The target is a peptidase S24/S26A/S26B/S26C domain-containing protein from Chelatococcaceae.

Target sequence: MVLDPDMASEVVFVPLLEVIASAGPGIENSNPIAKDHLPFPRRWLEQLNLPVEFARFLDSRGDSMTETIKEDAICLSDIRWQRPRLDAIFVVVHNNDVRIKRIGRGMEGRVTLISDNPRYETETLTEPEARSLKIAGRVVWAGGRI

Starting minibinder: DETWWMFAFDDDGNPVRFEFRYDPDNDEITFRVVDSEFRPPERDVRIFIEFMRRFLRRRREAERRDDD

The two are predicted to dock like this:
């Protein structure tokens, strides 16, 4: 009803990835049975410079990125980003656990995973942990509960 | 009812913050733009309301299963 056929050029449908820690595999495999798609304004993706084929929504649980990303947010990621940049927010995968973190460098150039919520401590990765860390995309937009 | 915030972009590409309230009993979403007089095109708002309806329904379904 809200989305009728004459709006087809103004809407895009973006996959929503399901991240279930108990289900285990990486972002592309966290819900292999079915992926939902969510409608999104085409103009908003254009303002983000994000082609729809690289856009993915992620249901983010928890409050680790508050107040940058509200508690239990939905995030929009750009999957073209598979390598970290300092001070950017990424979807990271480690041991089939998918998390949203800001990536930084600590003393001695060690990779750090930063939660913007000060209740959480910054995680400094060992070299083996950094090697097994996978970047599944960069978070470019988010919304959350108040 | 649930209240959400998120941001979108005005015509110049500047982020503006929206607050949305979803009433699941009436399947109604209301919104307001926070700290800005920008009014997004009605059709973009309608698309986003449908986004919110689908996402929130899906999240509630997942929460019921996880609570067991």
């Amino acid at each position: 009803m809200v989305l009728d056929p004459d709006m087809a050029s103004e809407v895009v449908f973006v996959p929503l990835l399901e991240v279930i820690a108990s289900a285990g595999p990486g972002i592309e495999n966290s819900n292999p049975i079915a992926k939902d798609h969510l409608p999104f304004p085409r103009r908003w993706l254009e303002q983000l410079n994000l082609p729809v084929e690289f856009a993915r929504f992620l249901d983010s649980r928890g409050d680790s990125m508050t107040e940058t990303i509200k508690e239990d947010a939905i995030c929009l990621s750009d999957i073209r980003w598979q390598r970290p940049r300092l001070d950017a927010i990424f979807v990271v995968v480690h041991n089939n656990d998918v998390r949203i973190k800001r990536i930084g460098r600590g003393m001695e150039g060690r990779v750090t995973l930063i939660s913007d919520n000060p209740r959480y401590e910054t995680e400094t990765l060992t070299e083996p942990e950094a090697r097994s860390l996978k970047i599944a995309g960069r978070v470019v937009w988010a919304g959350g509960r108040i | 009812d649930e209240t959400w915030w998120m941001f979108a972009f005005d015509d110049d590409g500047n982020p503006v913050r929206f607050e949305f309230r979803y009433d699941p009993d009436n399947d109604e979403i209301t919104f307001r733009v926070v700290d800005s007089e920008f009014r997004p095109p009605e059709r973009d708002v309608r698309i986003f309301i449908e986004f919110m309806r689908r996402f929130l329904r899906r999240r509630r379904e997942a929460e019921r299963r996880d609570d067991d």

All structures and binding effects here are computed, not measured, and may be mistaken.

Problem: Characterise the predicted effect on binding of the binder swaps p.Trp4Thr, p.Ala8Trp and p.Ile47Tyr.

Solution: Severely impaired, so the starting design remains the baseline, the design to beat. Binder Trp4 lies against the target's Gly144 and Arg145, Ala8 grazes its Trp141, and Ile47 nestles among its Met7, Glu10, Val11 and Pro41. The variant has no reliable placement, so the responsible swap is unclear.

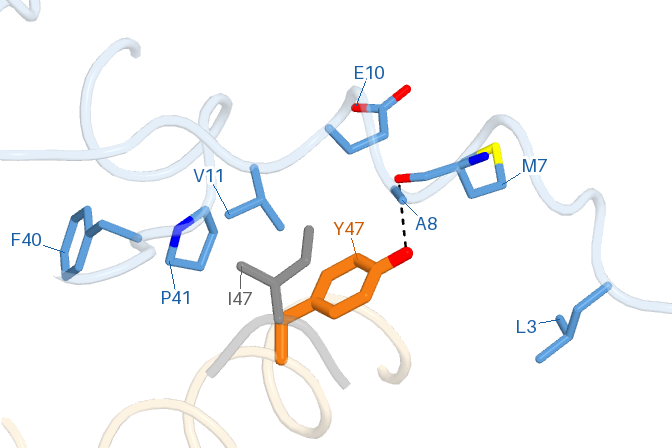
The p.Ile47Tyr swap, old side chain gray and new orange, with target residues including Met7, Val11 and Pro41 in blue. Here and below, any dashes link polar atoms that lie close in one sampled model; only those that persist from model to model count as bonds in the text.

Problem: How would predicted binding shift with p.Arg39Glu?

Solution: It would hardly move, and the baseline stays. This binder loop position makes no lasting target contact with either charge, which probably explains the indifference.

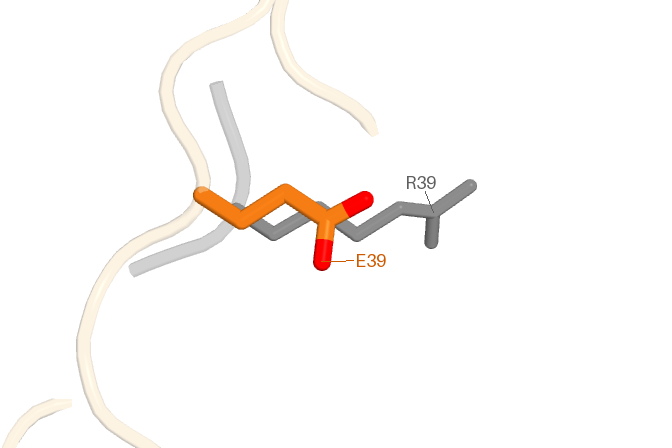
The p.Arg39Glu swap, with no target residue near enough to draw.

Problem: Any predicted binding penalty from p.Ala62Val?

Solution: None, and no bonus either, so the swap is dropped. Alanine at this helix position has no steady partner, and the larger valine only brushes the target's Arg61.

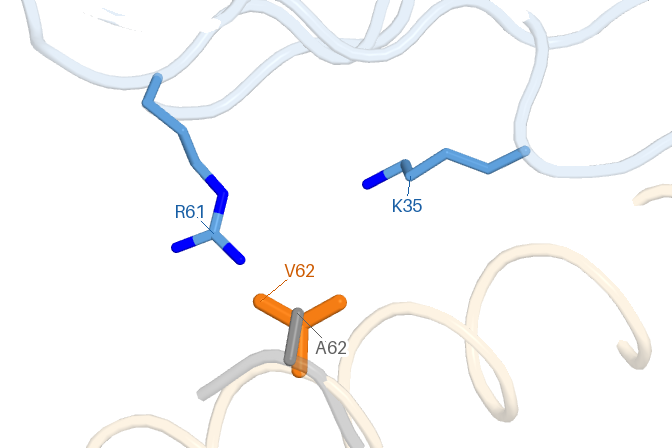
The p.Ala62Val swap near target Lys35 and Arg61.

Problem: Are p.Arg32Glu, p.Phe48Leu and p.Arg59Ile predicted to reinforce the interaction?

Solution: No, they likely undermine it, and the baseline holds. Binder position 32 stays clear of the target. Leu48 keeps the target's Trp44 but trades Trp141 for Pro41, while uncharged Ile59 forfeits the salt bridge to target Asp59. Either loss could matter.

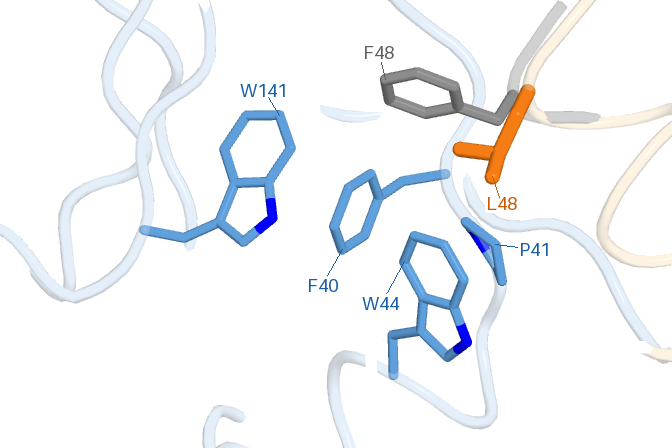
The p.Phe48Leu swap among target Phe40, Pro41, Trp44 and Trp141.

Problem: Is the variant with p.Pro41Trp, p.Arg53Phe and p.Arg59Gln a stronger or weaker predicted binder than the baseline?

Solution: Weaker, so it is discarded. The binder's new Trp41 leans on target Arg43 and its Phe53 grazes target Arg145, but Gln59 barely reaches target Asp59. That salt bridge is gone again, a plausible though unisolated cause.

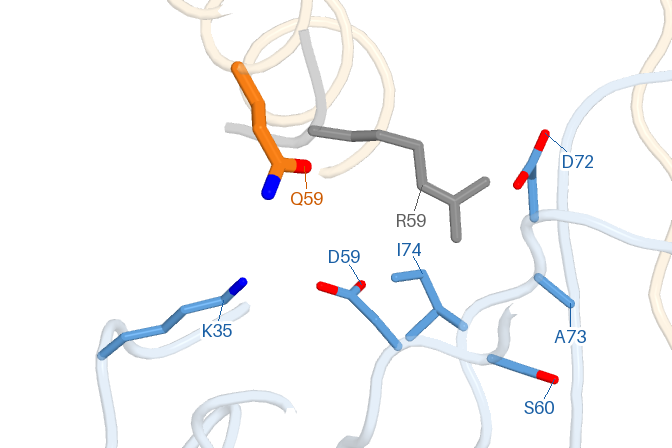
The p.Arg59Gln swap near target Asp59, Asp72 and Ile74.

Problem: Is predicted binding lower or higher after p.Arg43Gln and p.Phe48Gln?

Solution: Essentially the same, and neither is kept. Binder position 43 loses its salt bridge to target Glu10, while Gln48 retains the target's Trp44 and Trp141 and adds Phe40. Both original side chains look replaceable, unless the effects cancel.

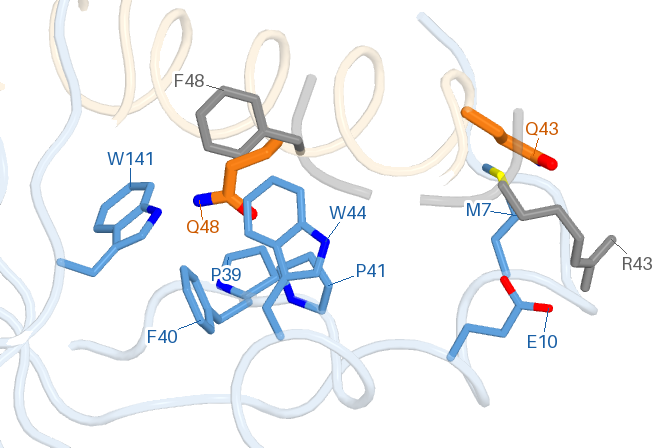
The p.Arg43Gln and p.Phe48Gln swaps near target Glu10, Trp44 and Trp141.

Problem: Characterise the modelled binding outcome of p.Met6Phe, p.Ile47Leu and p.Phe48Val.

Solution: Greatly impaired, and the baseline stands. Binder Met6 and Phe48 both rest on the target's Trp141, and Ile47 fills the neighbouring patch. Every replacement is hydrophobic, yet no dependable pose emerges, suggesting that shape matters as well as greasiness.

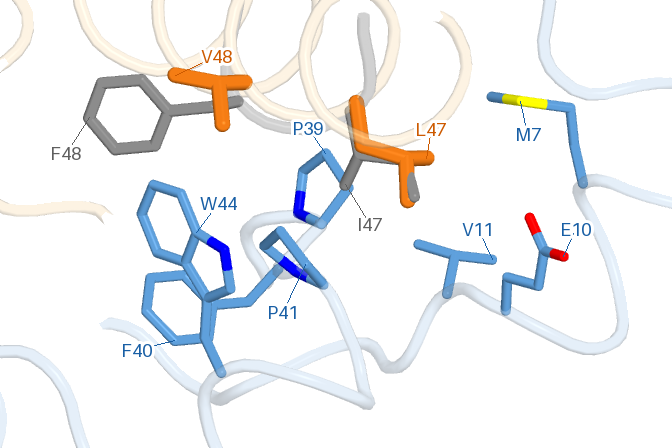
The p.Ile47Leu and p.Phe48Val swaps near target Val11, Pro41 and Trp44.

Problem: How would predicted binding shift if the binder took on p.Thr3Trp, p.Phe9His and p.Arg58Lys?

Solution: Probably not at all, so the baseline is unchanged. Trp3 keeps threonine's backbone hydrogen bond to target Ile146, and Lys58 preserves the salt bridge to target Asp36. His9 exchanges packing on target Trp141 for a backbone bond to Val140. Backbone bonds and a conserved charge plausibly accommodate such changes.

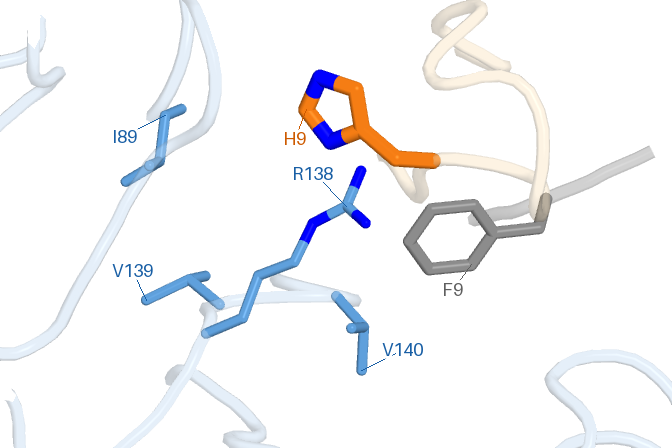
The p.Phe9His swap, old binder overlaid on the new pose, beside target Ile89, Val139 and Val140.

Problem: Is any binding penalty expected from p.Ile47Asn, p.Phe48Tyr and p.Phe55Val?

Solution: Yes, a penalty, and the variant is dropped. Tyr48 gains a hydrogen bond to the backbone of target Gly144, but polar Asn47 keeps only target Val11, and short Val55 loses target Leu16 and Asp59. The thinner packing may outweigh the new bond.

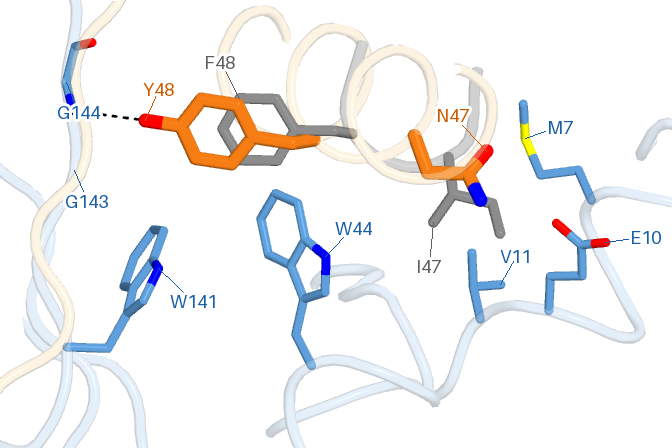
The p.Ile47Asn and p.Phe48Tyr swaps near target Val11, Trp44, Trp141 and Gly144.

Problem: Is the modelled interaction reinforced by p.Trp5Tyr, p.Asp11Arg and p.Phe38Val?

Solution: Yes, likely reinforced, and all three enter the baseline. Tyr5, in the binder's first strand, keeps the backbone bond to target Gly144 and packing on Ile146, but sheds tryptophan's other contacts. Binder loop positions 11 and 38 have no steady partners before or after. These contacts do not explain the gain.

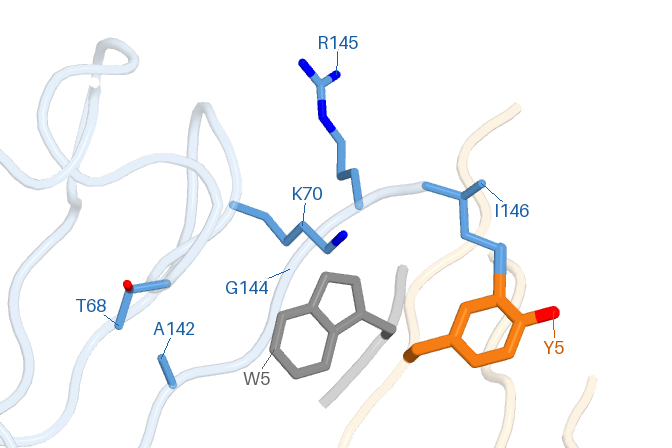
The p.Trp5Tyr swap near target Lys70, Gly144 and Ile146.

Problem: Is the p.Phe9Gln variant predicted to bind more strongly or weakly than the baseline?

Solution: More weakly, so Phe9 stays. It now only skims the target's Leu48, and glutamine skims Gln47 instead. Elsewhere, binder Glu2 loses a salt bridge to target Arg145, so the harm may be indirect.

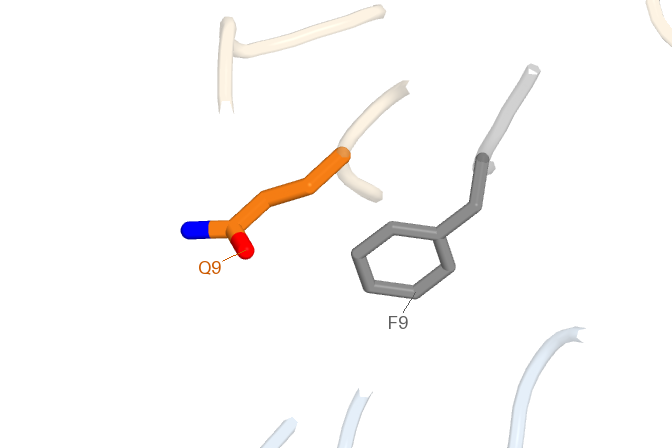
The p.Phe9Gln swap, old binder overlaid on the new pose, with no target residue close enough to show.

Problem: Is computed binding lower or higher after p.Phe7Tyr, p.Glu19Met and p.Phe48Tyr?

Solution: Much lower, and none is kept. Tyr7 gains a hydrogen bond involving backbone with target Trp141, and Met19 settles against target Ile146. Tyr48 trades target Trp141 for Pro41, and binder Arg46 loses a hydrogen bond to target Val2. These mixed changes hardly account for so large a drop.

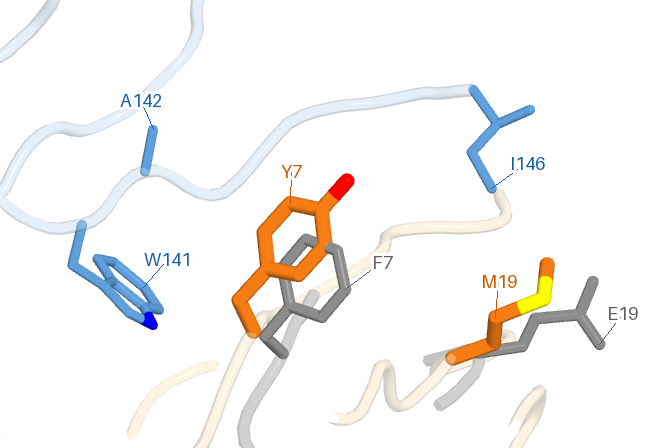
The p.Phe7Tyr and p.Glu19Met swaps beside target Trp141, Ala142 and Ile146.

Problem: Characterise the predicted binding outcome of p.Trp4Val and p.Phe9Thr.

Solution: Impaired, leaving the baseline in place. Val4 still meets the target's Gly144 and Arg145. Thr9 behaves like the earlier glutamine, grazing target Gln47 while binder Glu2 loses its salt bridge. The resemblance points to position 9 without clearing position 4.

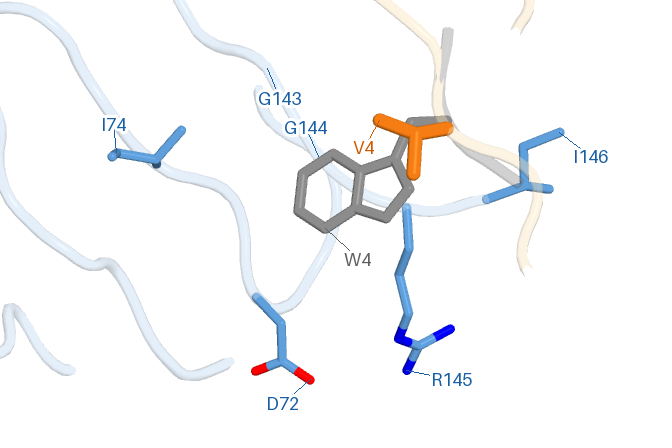
The p.Trp4Val swap beside target Gly144 and Arg145.

Problem: How would modelled binding shift with p.Asp44Trp?

Solution: It would likely weaken sharply, so Asp44 stays. Though close to the like-charged target Glu10, this binder aspartate forms a salt bridge with target Arg43 and fits against Pro41 and Trp44. Tryptophan leaves no trustworthy pose, perhaps because it removes the charge and crowds the site.

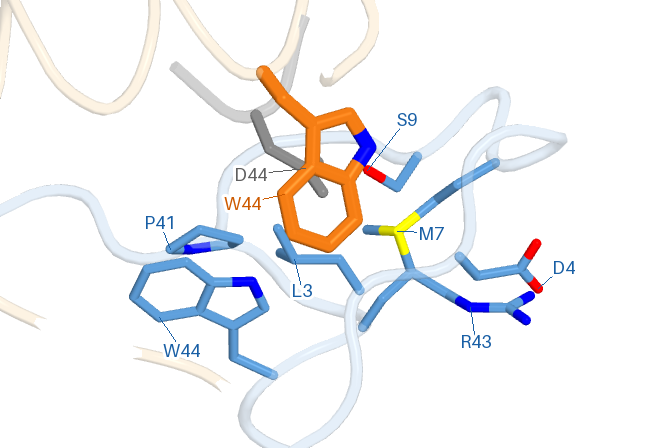
The p.Asp44Trp swap near target Pro41, Arg43 and Trp44.

Problem: Any predicted binding penalty from p.Phe18Ile?

Solution: None; it's a bonus, and joins the baseline. Phe18, in the binder's second strand, has no steady target contact, and isoleucine only grazes target Trp44. The branched side chain might suit the strand better, but the contacts offer little explanation.

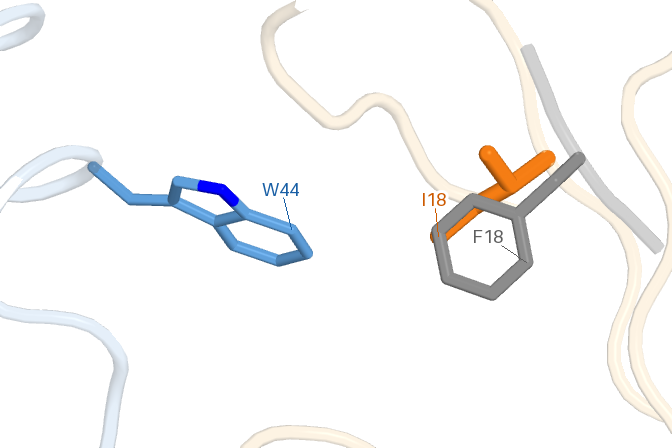
The p.Phe18Ile swap near target Trp44.

Problem: Is p.Phe55Arg expected to reinforce the interaction?

Solution: No, it likely undermines it, so Phe55 remains. The ring covers the target's Leu38, Asp59 and Ile74. Arginine forms a salt bridge with that aspartate but abandons both hydrophobic partners, and the binder shifts. A charge pair seems poor compensation for the lost packing.

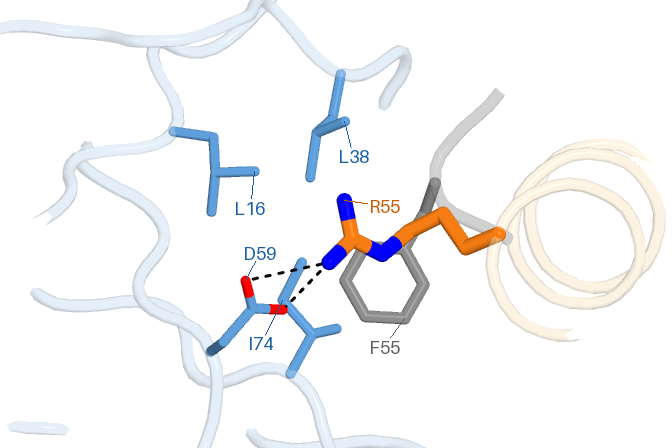
The p.Phe55Arg swap among target Leu16, Leu38, Asp59 and Ile74.

Problem: Is the variant with p.Phe7Val and p.Phe51Leu a stronger or weaker predicted binder than the baseline?

Solution: Stronger, and it becomes the baseline. Val7 leaves the target's Leu48 and Trp141 to pair backbone to backbone with Ala142. Leu51 keeps the target's Leu38, Pro39, Phe57 and Ile74, exchanging Phe40 for Trp141. The binder shifts, and its Tyr5 bonds to the backbone of target Lys70. Smaller side chains may let strand and helix seat better, though neither swap can take sole credit.

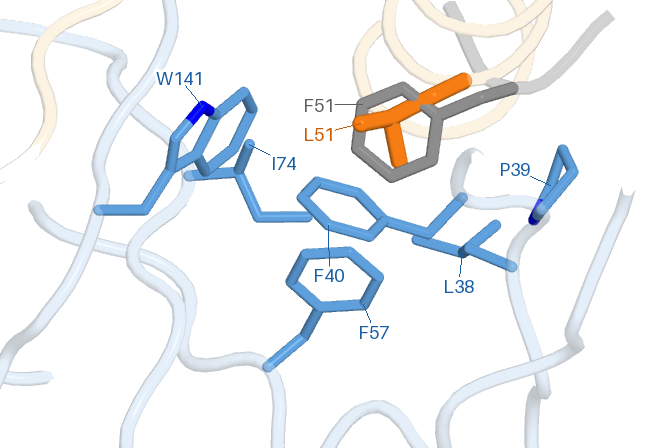
The p.Phe51Leu swap among target Leu38, Phe57, Ile74 and Trp141.

Problem: Is predicted binding lower or higher after p.Leu51Val?

Solution: Lower, so Leu51 stays. Valine holds the target's Leu38 and Pro39 but loses Phe57, Ile74 and Trp141. It appears too short for a pocket that both leucine and phenylalanine reach into.

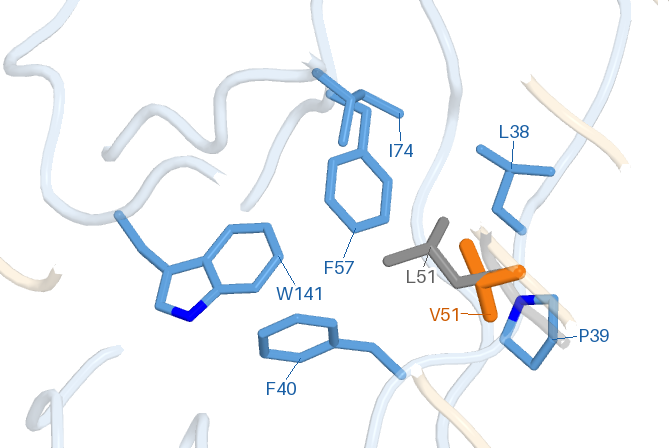
The p.Leu51Val swap among target Leu38, Pro39, Phe57 and Ile74.

Problem: Characterise the computed binding outcome of p.Phe9Leu.

Solution: About unchanged, and Phe9 is retained. In the present pose it sits among the target's Thr68, Ile69, Ile89, Val139, Val140 and Trp141. Leucine keeps Ile89, both valines and the backbone bonds to Arg138 and Val140, which apparently suffices.

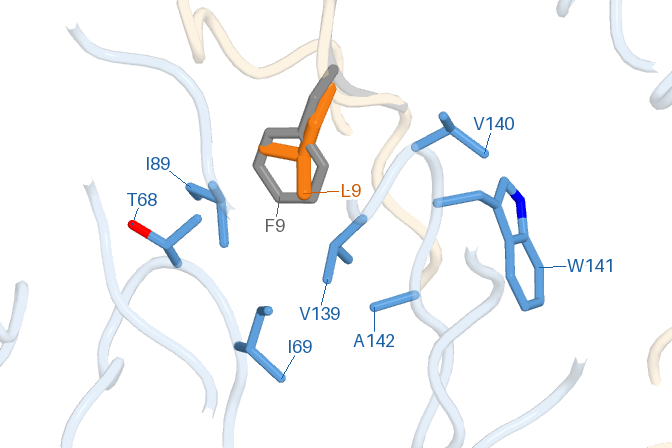
The p.Phe9Leu swap near target Ile89, Val139, Val140 and Trp141.

The best design carries p.Trp5Tyr, p.Phe7Val, p.Asp11Arg, p.Phe18Ile, p.Phe38Val and p.Phe51Leu. Its interface is confidently modelled, and it is predicted to bind far better than the start.

Final sequence: DETWYMVAFDRDGNPVRIEFRYDPDNDEITFRVVDSEVRPPERDVRIFIELMRRFLRRRREAERRDDD

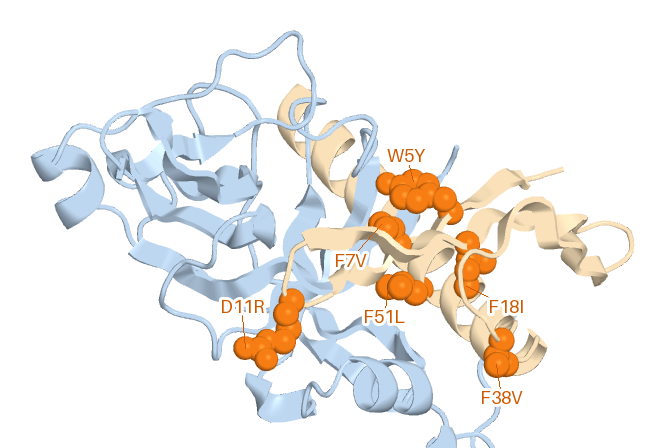
The final complex, target pale blue and binder pale orange, with changed side chains as orange spheres.

The predictions favor a binder that presents a strand and a helix. The strand pairs through binder positions 3, 5, 7 and 9 with the backbone of target Ile146, Gly144, Ala142 and Val140. Tyrosine at 5 and valine at 7 suit it, though each arrived with other swaps, and phenylalanine or leucine serves at 9. Behind it, isoleucine is preferred at 18.

On the binder's helix, the predictions favor hydrophobic Ile47, Leu51 and Phe55 across the target surface running from Val11 through Leu38 to Ile74, with Phe48 against target Trp44 and Trp141. Charges flank this core: binder Asp44 meets target Arg43, a positive residue at 58 meets target Asp36, and binder Arg59 meets target Asp59 and Asp72.

The swaps to avoid are tryptophan at 44, valine at 51, arginine at 55 and, at least in the earlier pose, glutamine at 9. Every variant altering binder Ile47 or Arg59 also fares worse, though neither is tested alone, so the predictions favor keeping both.